Editing a minibinder against a BrnT family toxin

The starting design is a helical minibinder of 63 residues, modelled with its second and third helices lying against a bacterial toxin of the BrnT family. All structures and outcomes here are computed, with no experimental confirmation.

Target sequence: MRIKFDPIKDAKNIAERGLPFSLVEDLDWETAIAREDRRKDYGERRVLVLAYLGSRLHAAVVTYQDGAVHVISLRKAHWKEVDWYEQQKGRQDSPAG

Starting binder sequence: DEEEKILKKLIKEMKKKGFKPPQIKAFKETFRRILEASKKGKVSKKEVQEVIELFKAYIKRAQ

Predicted complex (target, then binder):
Amino acid sequence: MRIKFDPIKDAKNIAERGLPFSLVEDLDWETAIAREDRRKDYGERRVLVLAYLGSRLHAAVVTYQDGAVHVISLRKAHWKEVDWYEQQKGRQDSPAG
Amino acid sequence: DEEEKILKKLIKEMKKKGFKPPQIKAFKETFRRILEASKKGKVSKKEVQEVIELFKAYIKRAQ
């Protein structure tokens, strides 16, 4: 997986949340659930990815450009997002078990 | 040289605070990317100093 990001935004995310954007490579992409992020008009297509990093669900906002994942933000998932994720996973558990 | 001294001091404080090797590696990579961007004029010296102060505060408040 090829990731790209703004080094100043990465530094700020480290300073504010302790989460370097390089951790996006370590997300559990196999069980990730993604949806288009339409919370605001960003002028680009942003995707909200909910995925586990170890035992804790995280939320990453990314764009896909030039065969790379451009990381915009990374944070721990809010409890409502965990609830939504588990609800969606329950609906998808039949094919995988 | 001065930037390298700052990095070494910050890493020493991170180790003292119990940061793990992967955390320290990511911090070093981020710091170096910012310094390279500054050398190329993409990031101002003021922005570099602001990041350094943010990192100092982050490390200081870590448990």

On the binder's helix 2, A26 rests on target P20, R33 on target F5, and I34 on target P7 and I8, while T30 hydrogen-bonds to target D10 and lies against target A11 and I14. From a binder loop, V43 reaches target I8. On helix 3, V51 meets target A11, L54 meets target K12, F55 covers target A11 and I14, and Y58 covers target A15 and G18.

Every edit is made in the binder. Each design is built from and compared with the parent, meaning the best design so far.

Q: What happens with R33->F, on helix 2?

A: The design is predicted to bind much worse. The arginine lies against target F5, but with phenylalanine the binder cannot be placed reliably. Having an aromatic neighbour on the target is apparently not enough to make a ring suitable here.

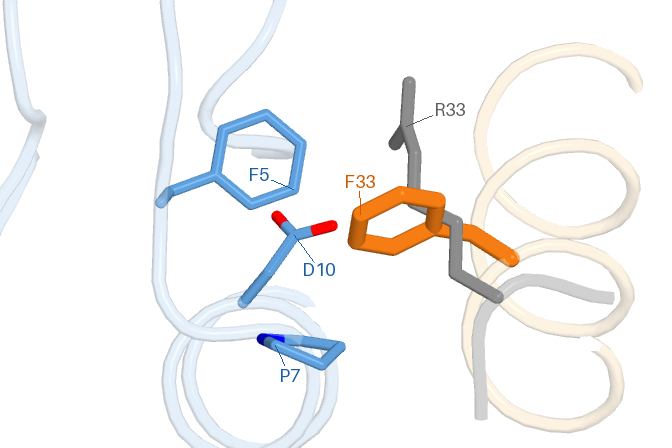
R33->F beside target F5, P7 and D10, with the old side chain in gray, the new one in orange and target residues in blue. Dashes in these pictures mark polar contacts in a single prediction; the text goes by what most predictions agree on, which may be fewer bonds.

Q: How does T30->L/I34->W, both on helix 2, fare?

A: The modelled interaction gets far weaker, and the binding position becomes uncertain. Leucine cannot make the threonine's hydrogen bond to target D10, and tryptophan adds bulk where isoleucine meets target P7 and I8. Either edit could be responsible.

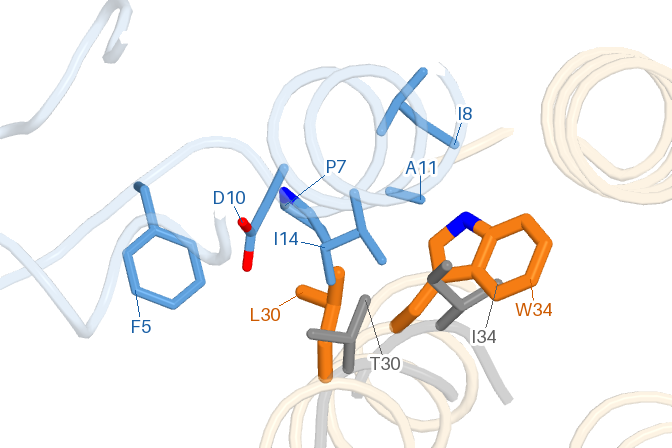
T30->L/I34->W with target F5, P7, I8, D10, A11 and I14.

Q: What does T30->F do by itself?

A: It is predicted to be severely damaging, and no dependable arrangement emerges. Threonine offers target D10 a hydroxyl while fitting against target A11 and I14. Phenylalanine lacks that hydroxyl and is probably too large for the space.

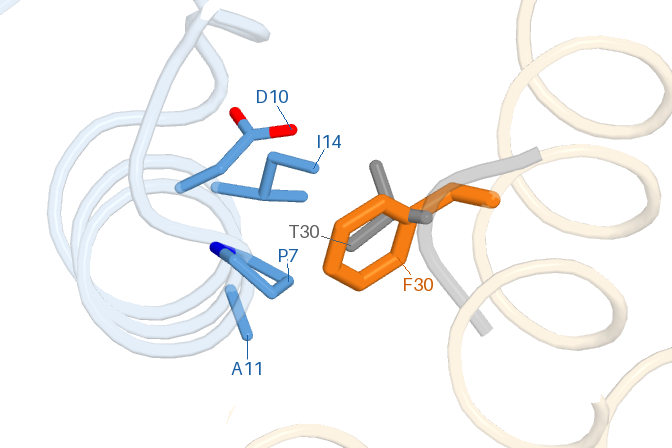
T30->F beside target P7, D10, A11 and I14.

Q: Over on helix 3, what follows from Y58->L?

A: Predicted affinity decreases. Tyrosine spreads over target A15 and G18, whereas leucine only grazes target I14 and A15. Alanine and glycine project very little, so a shorter binder side chain may struggle to reach them.

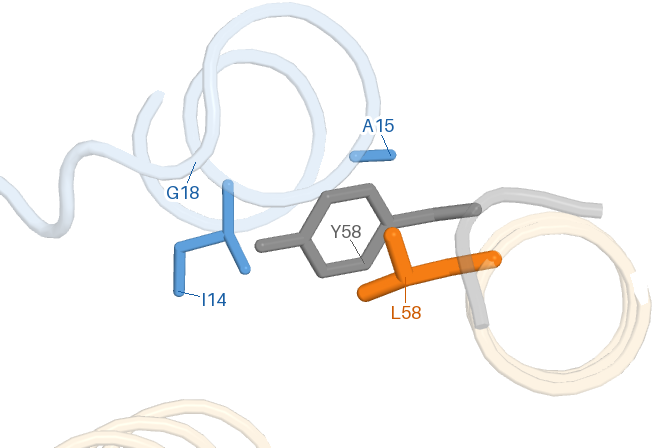
Y58->L near target I14, A15 and G18.

Q: What about T30->Y/R61->L, one edit on each contacting helix?

A: The pair is predicted to destabilize the complex greatly, leaving its geometry unresolved. In the parent, R61 only brushes target E16, while T30 sits close against target D10, A11 and I14. Crowding by tyrosine would fit the phenylalanine result, though the two edits are not separated here.

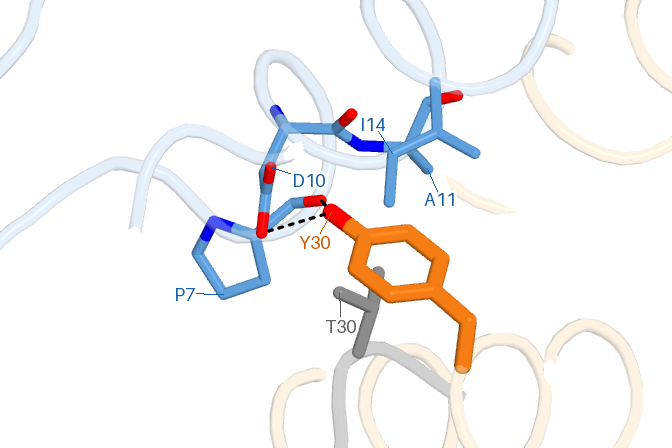
The T30->Y edit with target P7, D10, A11 and I14.

Q: And T30->F/F55->M?

A: This design is predicted to bind far worse, with no trustworthy placement. Both original residues touch target A11 and I14, from neighbouring helices. Exchanging the ring at 55 for flexible methionine does not rescue the ring at 30.

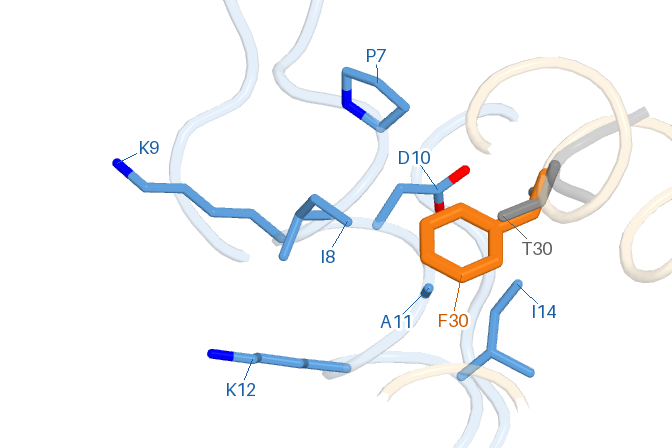
The T30->F edit, with the variant laid onto the earlier design's pose, among target residues including D10, A11 and I14.

Q: What comes of I34->V/L54->F?

A: The modelled interaction gets weaker. The pair trims the helix 2 side chain on target P7 and I8 and enlarges the helix 3 side chain on target K12. The resulting structure is too uncertain to show which change matters.

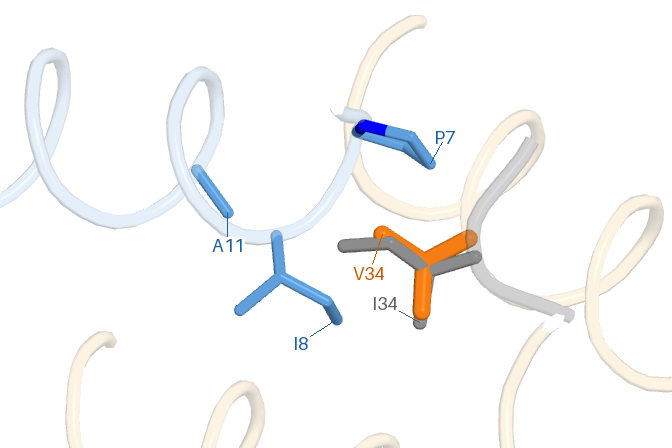
The I34->V edit beside target P7, I8 and A11.

Q: How does the complex respond to T30->S?

A: The edit is predicted to be advantageous, and this design becomes the parent. Serine keeps the hydrogen bond to target D10 but, lacking threonine's methyl group, gives up close contact with target A11 and I14. The smaller residue may let helix 2 settle more comfortably. In this new parent, binder R33 also forms a salt bridge with target D10, and binder I34 reaches target A11.

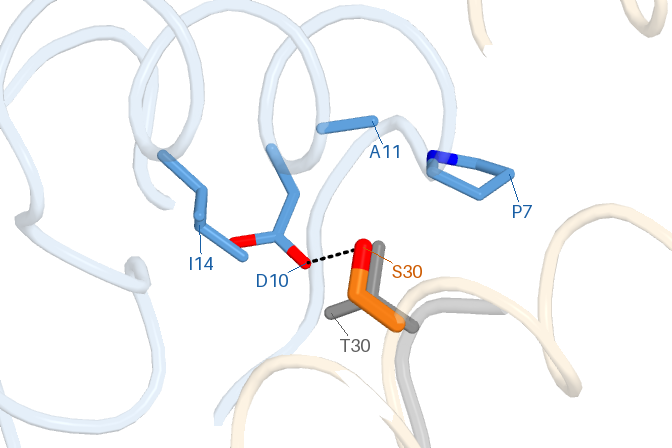
T30->S beside target P7, D10, A11 and I14.

Q: With S30 carried forward, what does R33->D/I34->F do?

A: Predicted affinity decreases sharply, and the binder finds no well-defined position. Aspartate puts a negative charge where arginine pairs with target D10, and phenylalanine brings a rigid ring to target P7, I8 and A11. Repulsion and crowding are both plausible.

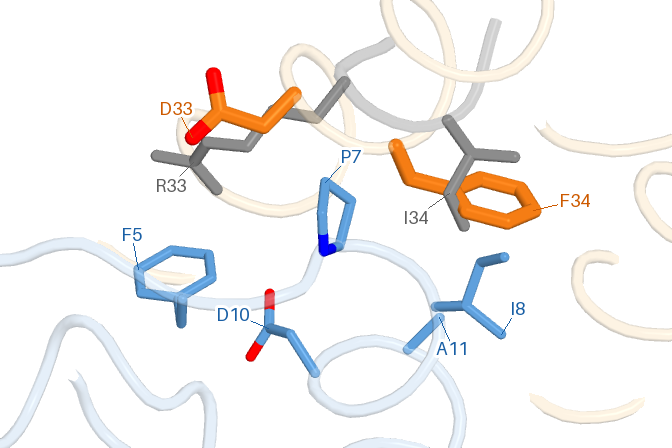
R33->D/I34->F with target F5, P7, I8, D10 and A11.

Q: What is the effect of L54->V, on helix 3?

A: It is predicted to be highly damaging. Leucine lies against target K12, whose long carbon stem can serve as a nonpolar surface. Valine loses that contact and only skims target A15, which suggests that this position needs reach as well as hydrophobicity.

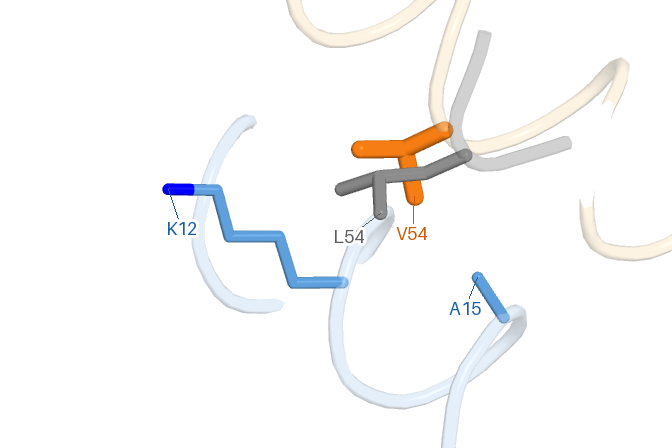
L54->V near target K12 and A15.

Q: Where does I34->L/A37->V, both on helix 2, lead?

A: The modelled interaction becomes much weaker, without a reliable bound arrangement. In the parent, I34 fits against target P7, I8 and A11, and A37 just reaches target P7. Both edits reshape the surface facing that proline, and this design cannot apportion the loss.

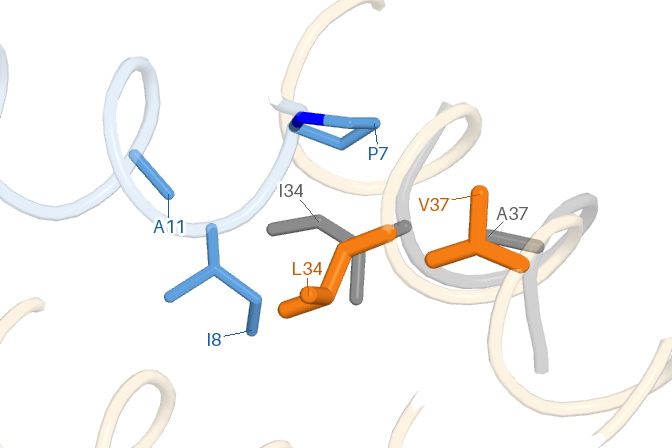
I34->L/A37->V with target P7, I8 and A11.

Q: What does R33->E do?

A: The design is predicted to bind worse. Glutamate gives up both the contact with target F5 and the salt bridge to target D10, making only a faint contact with target P7. An acidic side chain seems a poor neighbour for the target's aspartate.

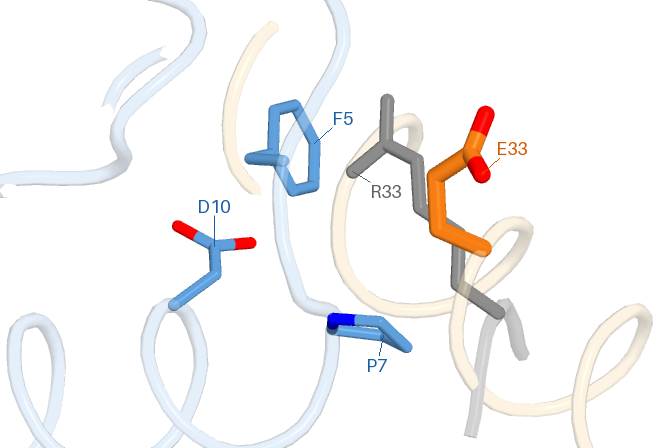
R33->E beside target F5, P7 and D10.

Q: And I34->L on its own?

A: This edit is predicted to destabilize the complex severely. The fit against target P7, I8 and A11 gives way to an uncertain placement, so the earlier loss can occur without A37->V. Leucine has the same atoms as isoleucine but branches one carbon farther from the backbone, which points to shape as the likely issue.

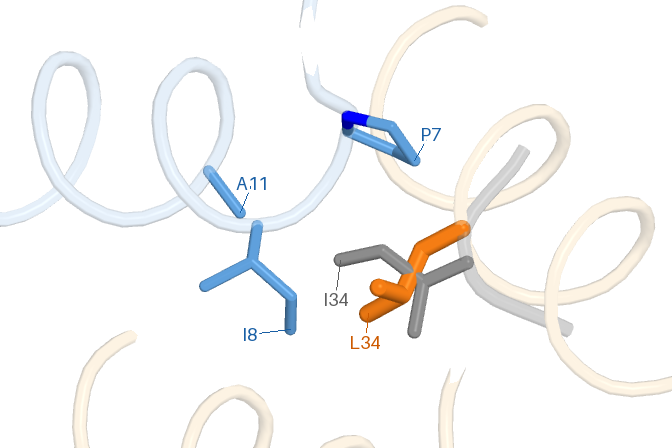
I34->L beside target P7, I8 and A11.

Q: What happens with P22->F/Y58->R, on helices 2 and 3 respectively?

A: Predicted affinity increases, and both edits join S30 in the parent. Proline has no lasting contact with the target, whereas phenylalanine reaches the nonpolar target residues P20 and L23. Arginine keeps the tyrosine's contact with target A15 but not with target G18. Elsewhere, binder F27 comes to rest on target I14, and binder R61 loses a hydrogen bond to the backbone of target A15. The added hydrophobic contact is an appealing explanation, but neither edit can take the credit alone.

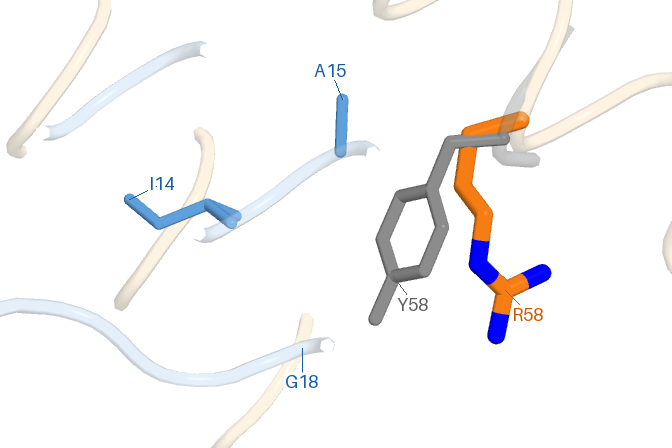
The Y58->R edit near target I14, A15 and G18.

Q: How does E47->Q, on helix 3, compare with this parent?

A: It is predicted to bind worse. Glutamate and glutamine both lie against target I8, so the contacts do not explain the loss. The negative charge may matter in some less direct way.

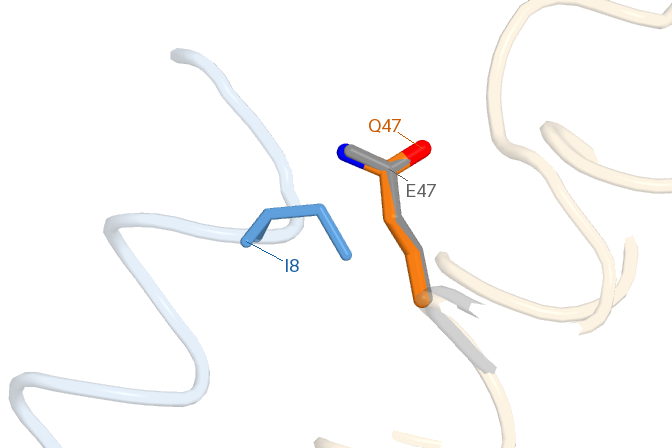
E47->Q beside target I8.

Q: What about A37->K, on helix 2?

A: The edit is predicted to be tolerated, with essentially no change, and the parent keeps alanine. Lysine turns a glancing contact with target P7 into a fuller one. More contact does not necessarily mean higher predicted affinity.

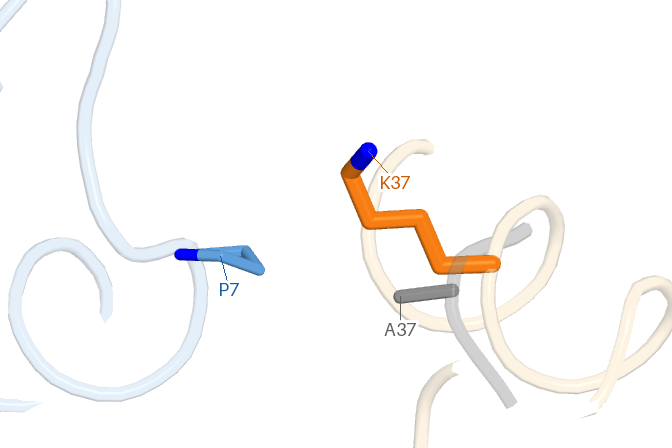
A37->K beside target P7.

Q: What follows from R58->F?

A: The modelled interaction gets far weaker. Both side chains rest on target A15, so the contacts leave the difference unexplained. Arginine and tyrosine each have a polar tip that phenylalanine and leucine lack, and such a tip may suit this site.

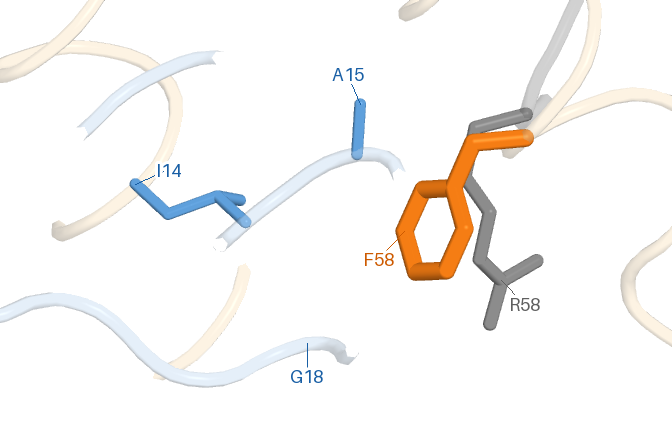
R58->F near target I14, A15 and G18.

Q: What does S30->T/R58->Y do, restoring two starting residues while keeping F22?

A: Predicted affinity decreases greatly. In this parent, serine only brushes target D10, A11 and I14, whereas threonine presses against them and hydrogen-bonds to D10. Tyrosine, like arginine, meets target A15. Binder R61 regains its hydrogen bond to the backbone of target A15, but binder F27 loses target I14. The restored residues may favor a poorer overall seating despite the added hydrogen bonds, though their separate shares are unknown.

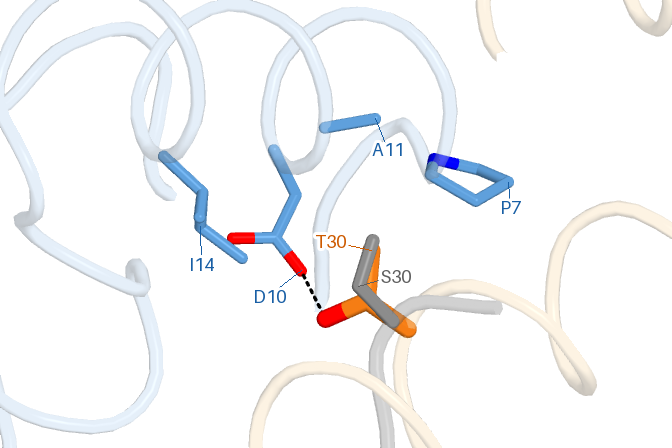
The S30->T edit with target P7, D10, A11 and I14.

Q: How does I34->V fare by itself?

A: It is predicted to stabilize the complex and is carried forward. Valine meets target P7 and I8 just as isoleucine does, so the contacts give no direct reason. It keeps the branch next to the backbone while shedding a carbon, which may ease a tight fit. The earlier loss with I34->V/L54->F could therefore reflect F54 or the different parent.

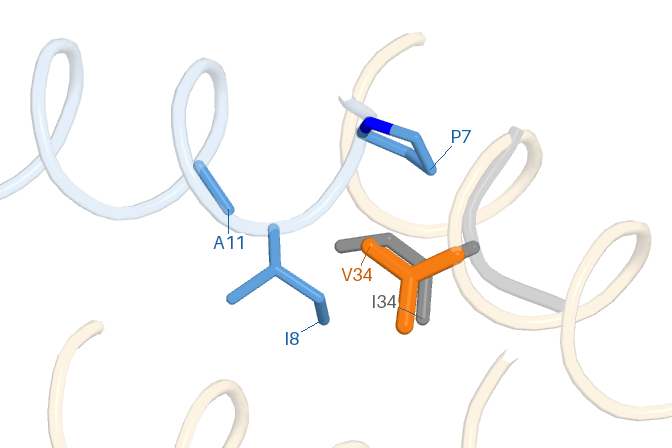
I34->V beside target P7, I8 and A11.

The best design overall carries P22->F/T30->S/I34->V/Y58->R. It is predicted to bind far better than the starting design, and its interface is modelled with confidence.

Final binder sequence: DEEEKILKKLIKEMKKKGFKPFQIKAFKESFRRVLEASKKGKVSKKEVQEVIELFKARIKRAQ

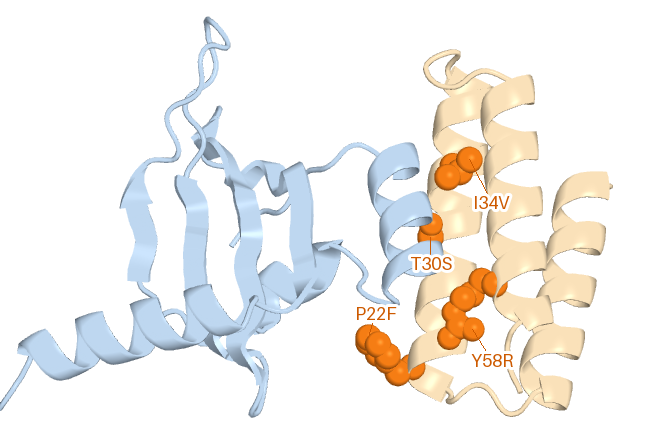
The whole final complex, with the target in pale blue, the binder in pale orange and the side chains that differ from the start as orange spheres.

The predictions favor a binder that fits closely over the target's helical surface from P7 to A15 and extends to target P20 and L23. On binder helix 2, that means nonpolar F22 and A26 at target P20, with F22 also reaching target L23, and F27 on target I14. Position 30 does best with small, polar serine, position 33 with arginine beside target F5 and D10, and position 34 with compact, beta-branched valine on target P7 and I8.

In the binder's loop and helix 3, the favored arrangement has V43 and E47 on target I8, V51 and F55 around target A11, and a leucine at 54 long enough to reach target K12. Arginine at 58 lies on target A15, and in the final model binder R61 hydrogen-bonds to that residue's backbone.

The predictions argue against bulk at binder position 30, an acidic residue or phenylalanine at 33, and leucine at 34, where large rings are also suspect although tried only in pairs. They likewise disfavor glutamine at 47, valine at 54 and wholly nonpolar replacements at 58. Across this surface, they reward side-chain shape and reach more consistently than added hydrophobic bulk.